The target is the protein ApaG from Gammaproteobacteria.

Target sequence: MNTAQLKLQQSIEVKVQPRYLPEHSNEELAEYTFAYTVRIANNSEQSVQLLARHWIITDGNNTIREVEGEGVVGQQPDIMPGESYSYSSGAILSTKTGTMEGSYKMRSFEGVDFNAIIEPFGLVHPNSLQ

Starting nanobody sequence: QVQLQESGGGLVQAGGSLRLSCTYSGQASIIVAMGWFRQAPGKERETVATISLIGGSTQYADAVKGRFTISRDNAKDTVYLEMNSLKPEDTAVYYCASYSVRKGVNDHLNWGQGTQVTVSS

Predicted structure:
Amino acid sequence: MNTAQLKLQQSIEVKVQPRYLPEHSNEELAEYTFAYTVRIANNSEQSVQLLARHWIITDGNNTIREVEGEGVVGQQPDIMPGESYSYSSGAILSTKTGTMEGSYKMRSFEGVDFNAIIEPFGLVHPNSLQ
Amino acid sequence: QVQLQESGGGLVQAGGSLRLSCTYSGQASIIVAMGWFRQAPGKERETVATISLIGGSTQYADAVKGRFTISRDNAKDTVYLEMNSLKPEDTAVYYCASYSVRKGVNDHLNWGQGTQVTVSS
């Protein structure tokens, strides 16, 4: 990773807020549905485009799944300097707890490809908090 | 599988209005977002408007901002596209699409059959 890529990566802030969706879950079938809202802030001086996502999901049994795909919710947004892009999606776990982490593949308008980092966050059913 | 049924297309004069409807069904999936897309002859399919079914936020293509409104009615499992101040450039086949989640992280995009909108000058 070169200096330009590192500067771009450090300038993209990714914040995620998860929440449990009881109305979309089925505890009898061990289907625990979580929504998560992602905010991606571009603190660089260049416009950037989100091209792809890579998720690493670890459930409460330590089973790991990876998901890769183009875009987010069918979109590959451009994010102008000083602006943010937000979207919501969901995950269905077989366990009451788990974690998600990963990255977005991004491209600056000058043509530099880089990753925006998604720091690990928890998916936790309310009854697991005690 | 999510199933999508569009309706409400037709022929309208420039400056007129139409309301498109998309009814969705499917019990094996959780729909997190819906959208309207369009494709004019000889052109690529493009996004018109999207709505989150989780938080209700909306997004619009620049060409339709201020003229089109996407909304939902959860009681009827339906998403609408209110199209006002229509222009001949809005002539296209309009497609409803859903973004659904199944067990695990899933970002599967499902398409409707499309409904023709024709705007005459």

All structures, and all judgments of whether a mutation helps, harms or preserves binding, are computed rather than measured.

## Design 1: Y99R and V105L

In the binder's CDR3 loop, Tyr99 rests against target Val73, while Val105 grazes target Arg65. The binder bearing Y99R and V105L is predicted to stick far worse than the parent sequence. No reliable pose emerges, and neither mutation can be blamed alone.

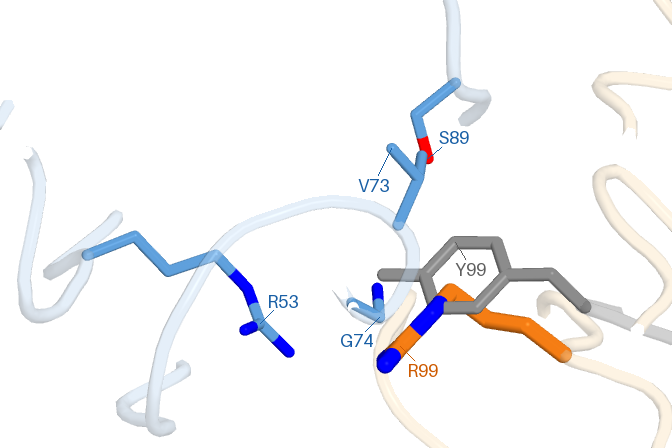
Y99R, with the old side chain gray, the new one orange, and target Arg53, Val73, Gly74 and Ser89 blue. Each close-up shows one of several predicted models, with close polar atoms joined by dashes; the text counts only contacts that most of the models share.

## Design 2: I54V

Binder Ile54, in CDR2, lies against target strand residues Ala35, Ser88 and Ser89. Carrying I54V, the binder forms a far weaker predicted interaction, with no dependable pose. Lost packing is a possible cause, though side-chain size alone may not explain it.

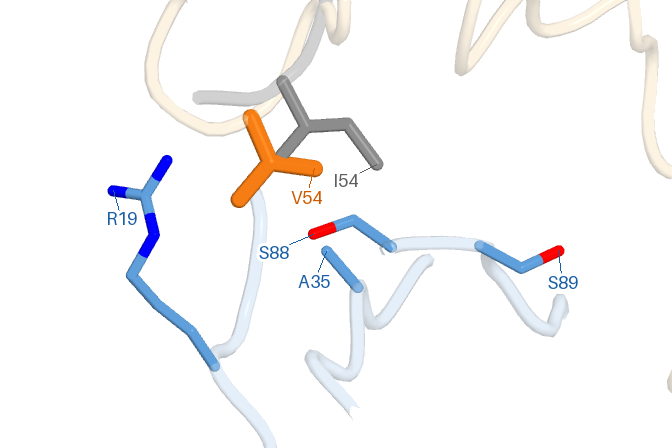
I54V beside target Ala35, Ser88 and Ser89.

## Design 3: D107E

Binder Asp107, in CDR3, forms a salt bridge with target Arg53. With D107E, predicted affinity holds, and the parent sequence stays. The longer glutamate keeps the bridge and hydrogen-bonds to target Ser89 and the Val73 backbone. Binder Val101 loses target Ala91, perhaps offsetting these gains.

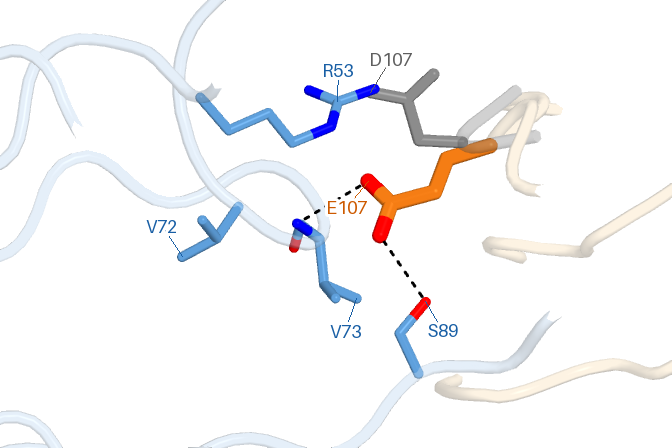
D107E beside target Arg53, Val73 and Ser89.

## Design 4: Q59M, Y99L and G104Q

Binder Gln59, in CDR2, hydrogen-bonds to target Tyr85; Tyr99 meets target Val73, and Gly104 brushes target Arg65. The binder bearing all three mutations is expected to stick far worse than the parent sequence. Without a trustworthy pose, the cause remains open.

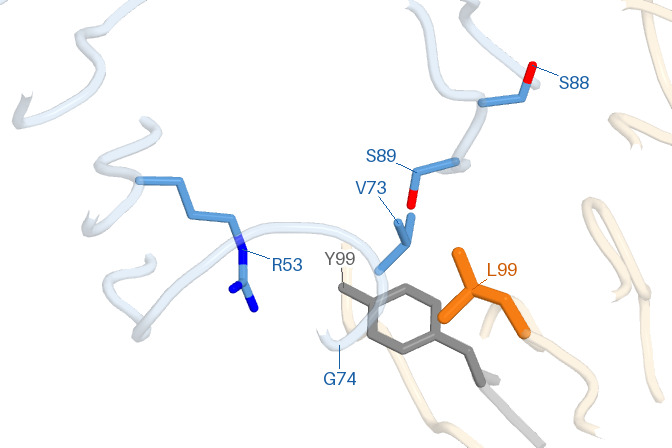
Y99L beside target Arg53, Val73 and Gly74.

## Design 5: G104D

Binder Gly104, in CDR3, only skims target Arg65. Carrying G104D, the binder forms a stronger predicted interaction and becomes the parent sequence. Asp104 has no lasting target contact, so contacts do not explain the gain. Replacing a flexible glycine may steady the loop.

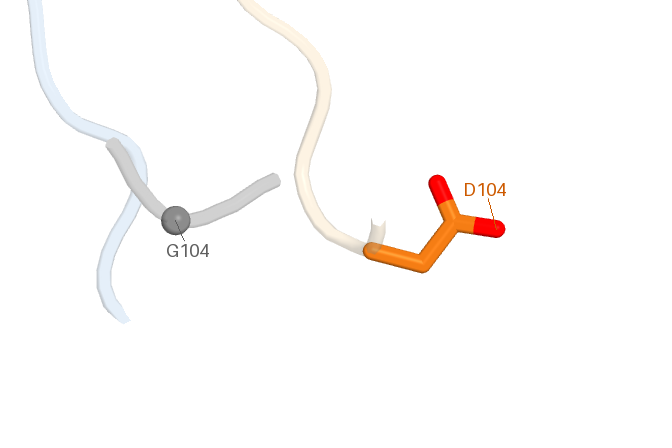
G104D, with the old binder laid onto the new pose and no target residue close enough to draw.

## Design 6: I54F, Y99E and V101L

Binder Ile54 touches target Ala35, Ser88 and Ser89; in CDR3, Tyr99 touches target Val73 and Val101 target Gly90. As a result of these mutations, predicted affinity decreases.

Phe54 reaches target Arg19 and Leu21 but leaves Ser88. Glu99 hydrogen-bonds to target Ser89 and the Val73 backbone, and Leu101 adds target Ala91 and Ile92. Extra contacts need not help: the cost of burying a charge at position 99 may outweigh them.

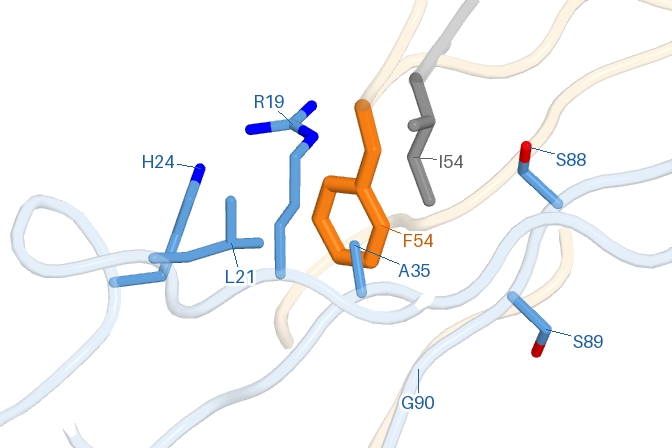
I54F beside target Arg19, Leu21, Ala35 and Ser89.

## Design 7: I30H and Y99E

Binder Ile30, in CDR1, nestles against target His24, Thr33 and Ile92, while Tyr99 covers target Val73. The binder bearing I30H and Y99E is predicted to stick far worse than the parent sequence. No convincing pose results. Both mutations make packing positions more polar, a plausible liability.

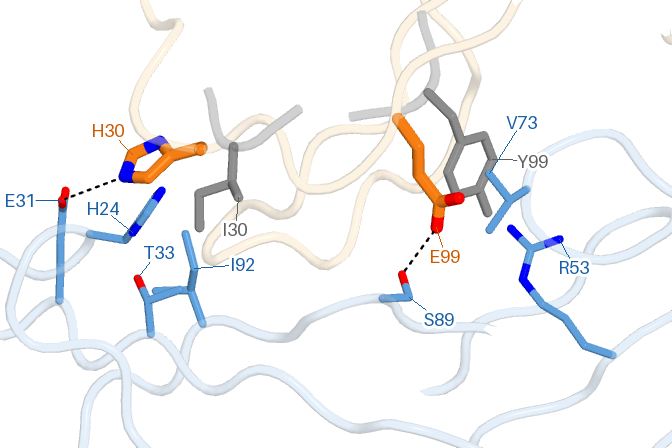
I30H and Y99E with target His24, Thr33, Val73 and Ile92.

## Design 8: K103S

Binder Lys103, in CDR3, lies along target Glu31 and Ile92 and hydrogen-bonds to target Ser94. Carrying K103S, the binder forms a weaker modelled interaction than the parent sequence. Ser103 makes only a backbone hydrogen bond to target Arg65, probably lacking the reach for lysine's partners.

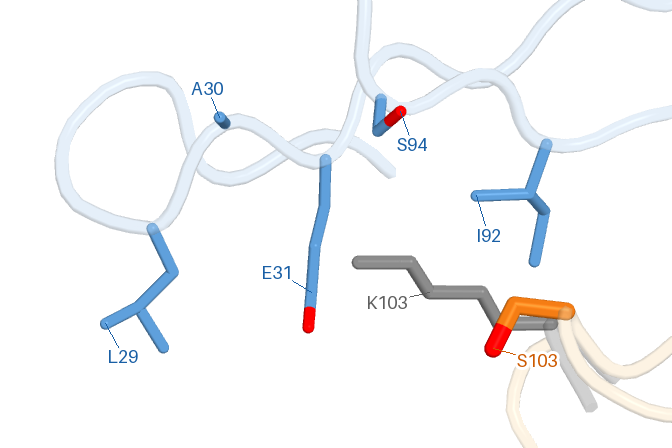
K103S beside target Glu31, Ile92 and Ser94.

## Design 9: I30L, I54S and K103L

Binder Ile30 contacts the target's His24 patch, Ile54 its Ala35 patch, and Lys103 its Glu31 patch. After these mutations, predicted affinity holds, and the parent sequence stays.

Leu30 keeps only target His24, Ser54 scarcely reaches the target, and Leu103 disengages. The pose shifts, letting binder Ser29 hydrogen-bond to target His24 and binder Val32 meet target Val73 and Ser88. This rearrangement may compensate, explaining why changes at 54 and 103 are tolerated here.

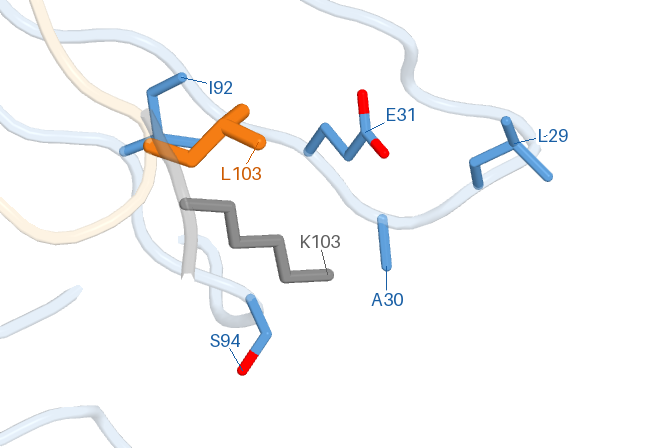
K103L beside target Glu31, Ile92 and Ser94.

## Design 10: I30F and N106G

Binder Ile30 sits against target His24, Thr33 and Ile92, while Asn106, in CDR3, grazes target Val67. The binder bearing I30F and N106G is predicted to stick better and becomes the parent sequence.

Phe30 trades target Ile92 for Leu21, and Gly106 remains peripheral. A broad ring plausibly suits target Leu21 and His24, although the two mutations' effects cannot be separated.

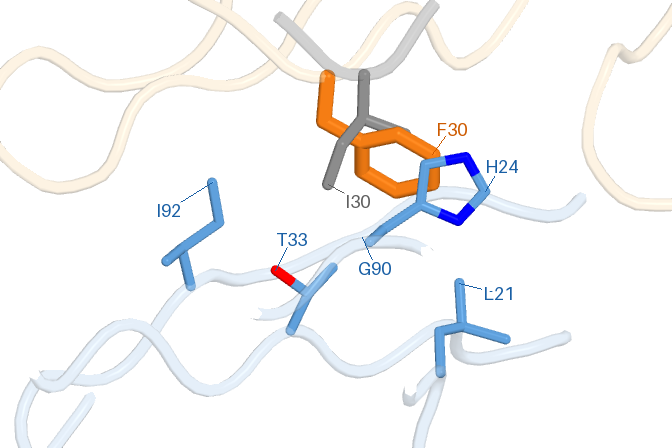
I30F beside target Leu21, His24 and Thr33.

## Design 11: V32F, Y99F and D107E

Binder Val32, in CDR1, touches target Ser89. Tyr99 rests on target Val73 and now hydrogen-bonds to target Arg53, the salt-bridge partner of Asp107. Carrying these mutations, the binder forms a stronger predicted interaction, and all three are kept.

Phe32 retains target Ser89, and Phe99 covers target Val73 and Gly74. Glu107 keeps the bridge, touches target Val67, and hydrogen-bonds to target Tyr36 and Ser89. Since D107E alone is neutral in Design 3, the gain may come from the rings or from the combination.

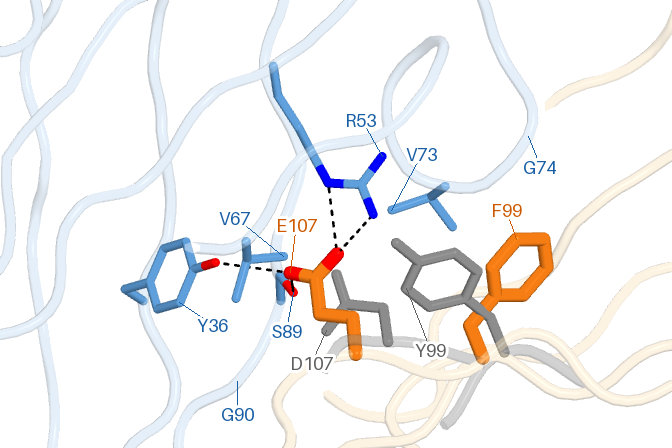
D107E and Y99F with target Tyr36, Arg53, Val73 and Ser89.

## Design 12: G55D and R102A

Binder Gly55, in CDR2, has no stable target contact, and Arg102, in CDR3, brushes target Ile92. As a result of G55D and R102A, predicted affinity increases, and both enter the parent sequence.

Asp55 and Ala102 merely skim target Ser88 and Ile92, respectively, so contacts offer little explanation. A less positive binder may better suit this acidic target.

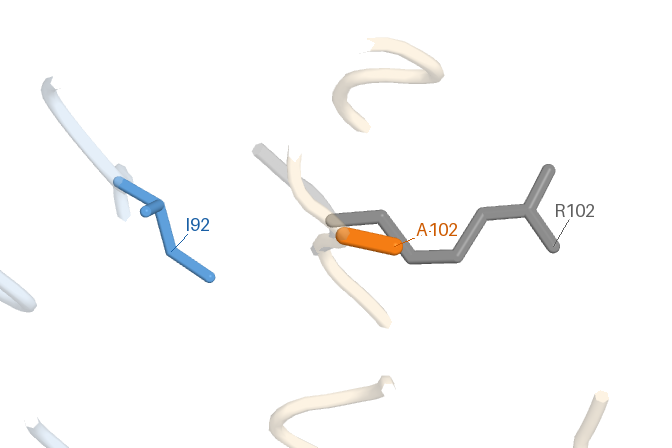
R102A beside target Ile92.

## Design 13: I54P and V101L

Binder Ile54 covers target Ala35, Ser88 and Ser89, and Val101 covers target Gly90, Ala91 and Ile92. The binder bearing I54P and V101L is expected to stick far worse than the parent sequence.

Leu101 keeps its partners, whereas Pro54 only grazes target Arg19. Proline is the likelier culprit, since it gives up packing and constrains the backbone.

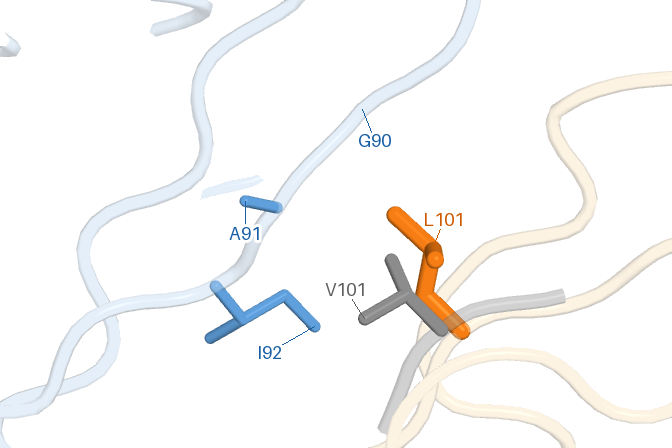
V101L beside target Gly90, Ala91 and Ile92.

## Design 14: S52N and F99L

Binder Ser52, in CDR2, lightly touches target Ser88, while Phe99 spans target Val73 and Gly74. Carrying S52N and F99L, the binder forms a far weaker predicted interaction than the parent sequence.

Asn52 stays marginal, binder Leu99 and Thr47 lose packing against target Gly74, and binder Ile54 leaves target Ser88 and Ser89. Leucine may cover the target loop less well than a flat ring, or asparagine may disturb CDR2.

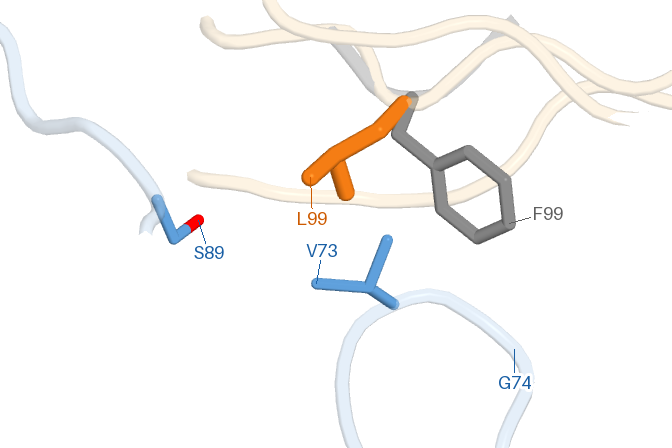
F99L beside target Val73, Gly74 and Ser89.

## Design 15: T50I, D55S and A102G

These binder positions make only glancing contact: Thr50, in CDR2, with target Val73 and Gln75, Asp55 with target Ser88, and Ala102 with target Ile92. As a result of the mutations, predicted affinity decreases.

Ile50 and Gly102 remain peripheral, and Ser55 disengages. Binder Thr47 and Gln59 lose packing against target Gly74 and Gln75, respectively, which may contribute, though other contacts form.

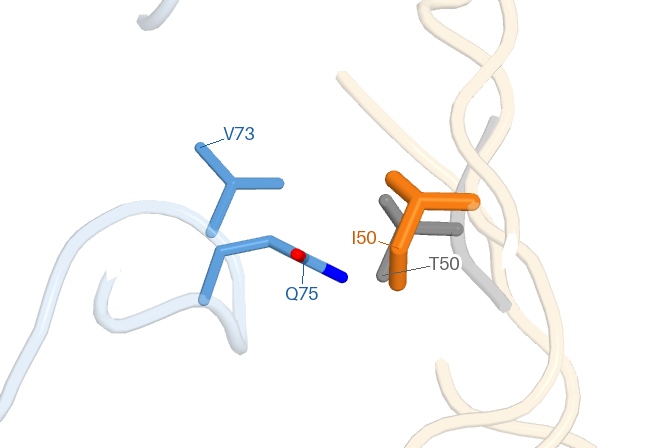
T50I beside target Val73 and Gln75.

## What the predictions favor

The best overall is Design 12, predicted to bind far better than the start. It carries I30F, V32F, G55D, Y99F, R102A, G104D, N106G and D107E.

Final sequence: QVQLQESGGGLVQAGGSLRLSCTYSGQASFIFAMGWFRQAPGKERETVATISLIDGSTQYADAVKGRFTISRDNAKDTVYLEMNSLKPEDTAVYYCASFSVAKDVGEHLNWGQGTQVTVSS

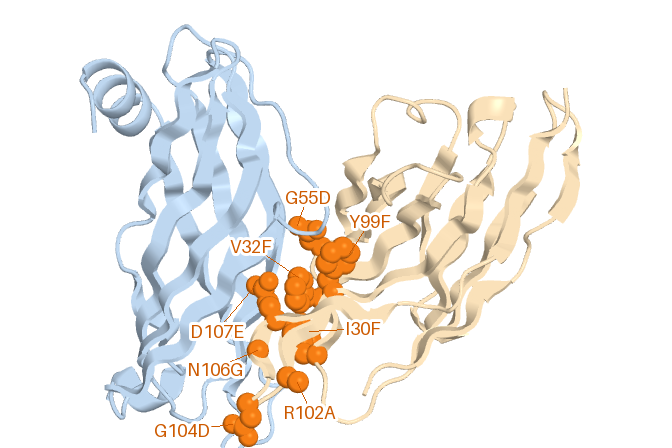
The final complex, with the target pale blue, the binder pale orange, and side chains that differ from the start as orange spheres.

The predictions favor nonpolar packing from all three binder loops. Aromatic rings suit position 30 against target Leu21, His24 and Thr33, position 32 against target Ser89, and position 99 against target Val73 and Gly74. Branched Ile54 covers target Ala35, Ser88 and Ser89, while Val101 covers target Gly90 through Ile92.

Polar residues complete the interface. Binder Glu107 engages target Arg53, Tyr36 and Ser89, the long Lys103 reaches target Leu29 and Glu31, Gln59 meets target Gln75 and Tyr85, and framework Thr47 hydrogen-bonds to the target's Gly74 backbone. At the binder's rim, aspartate is favored at 104, as is Asp55 together with Ala102.

In this pose, the predictions argue against trimming binder Ile54 or Lys103. With less certainty, because these mutations come in combinations, they also disfavor proline at 54, histidine at 30, and giving up the aromatic ring at 99.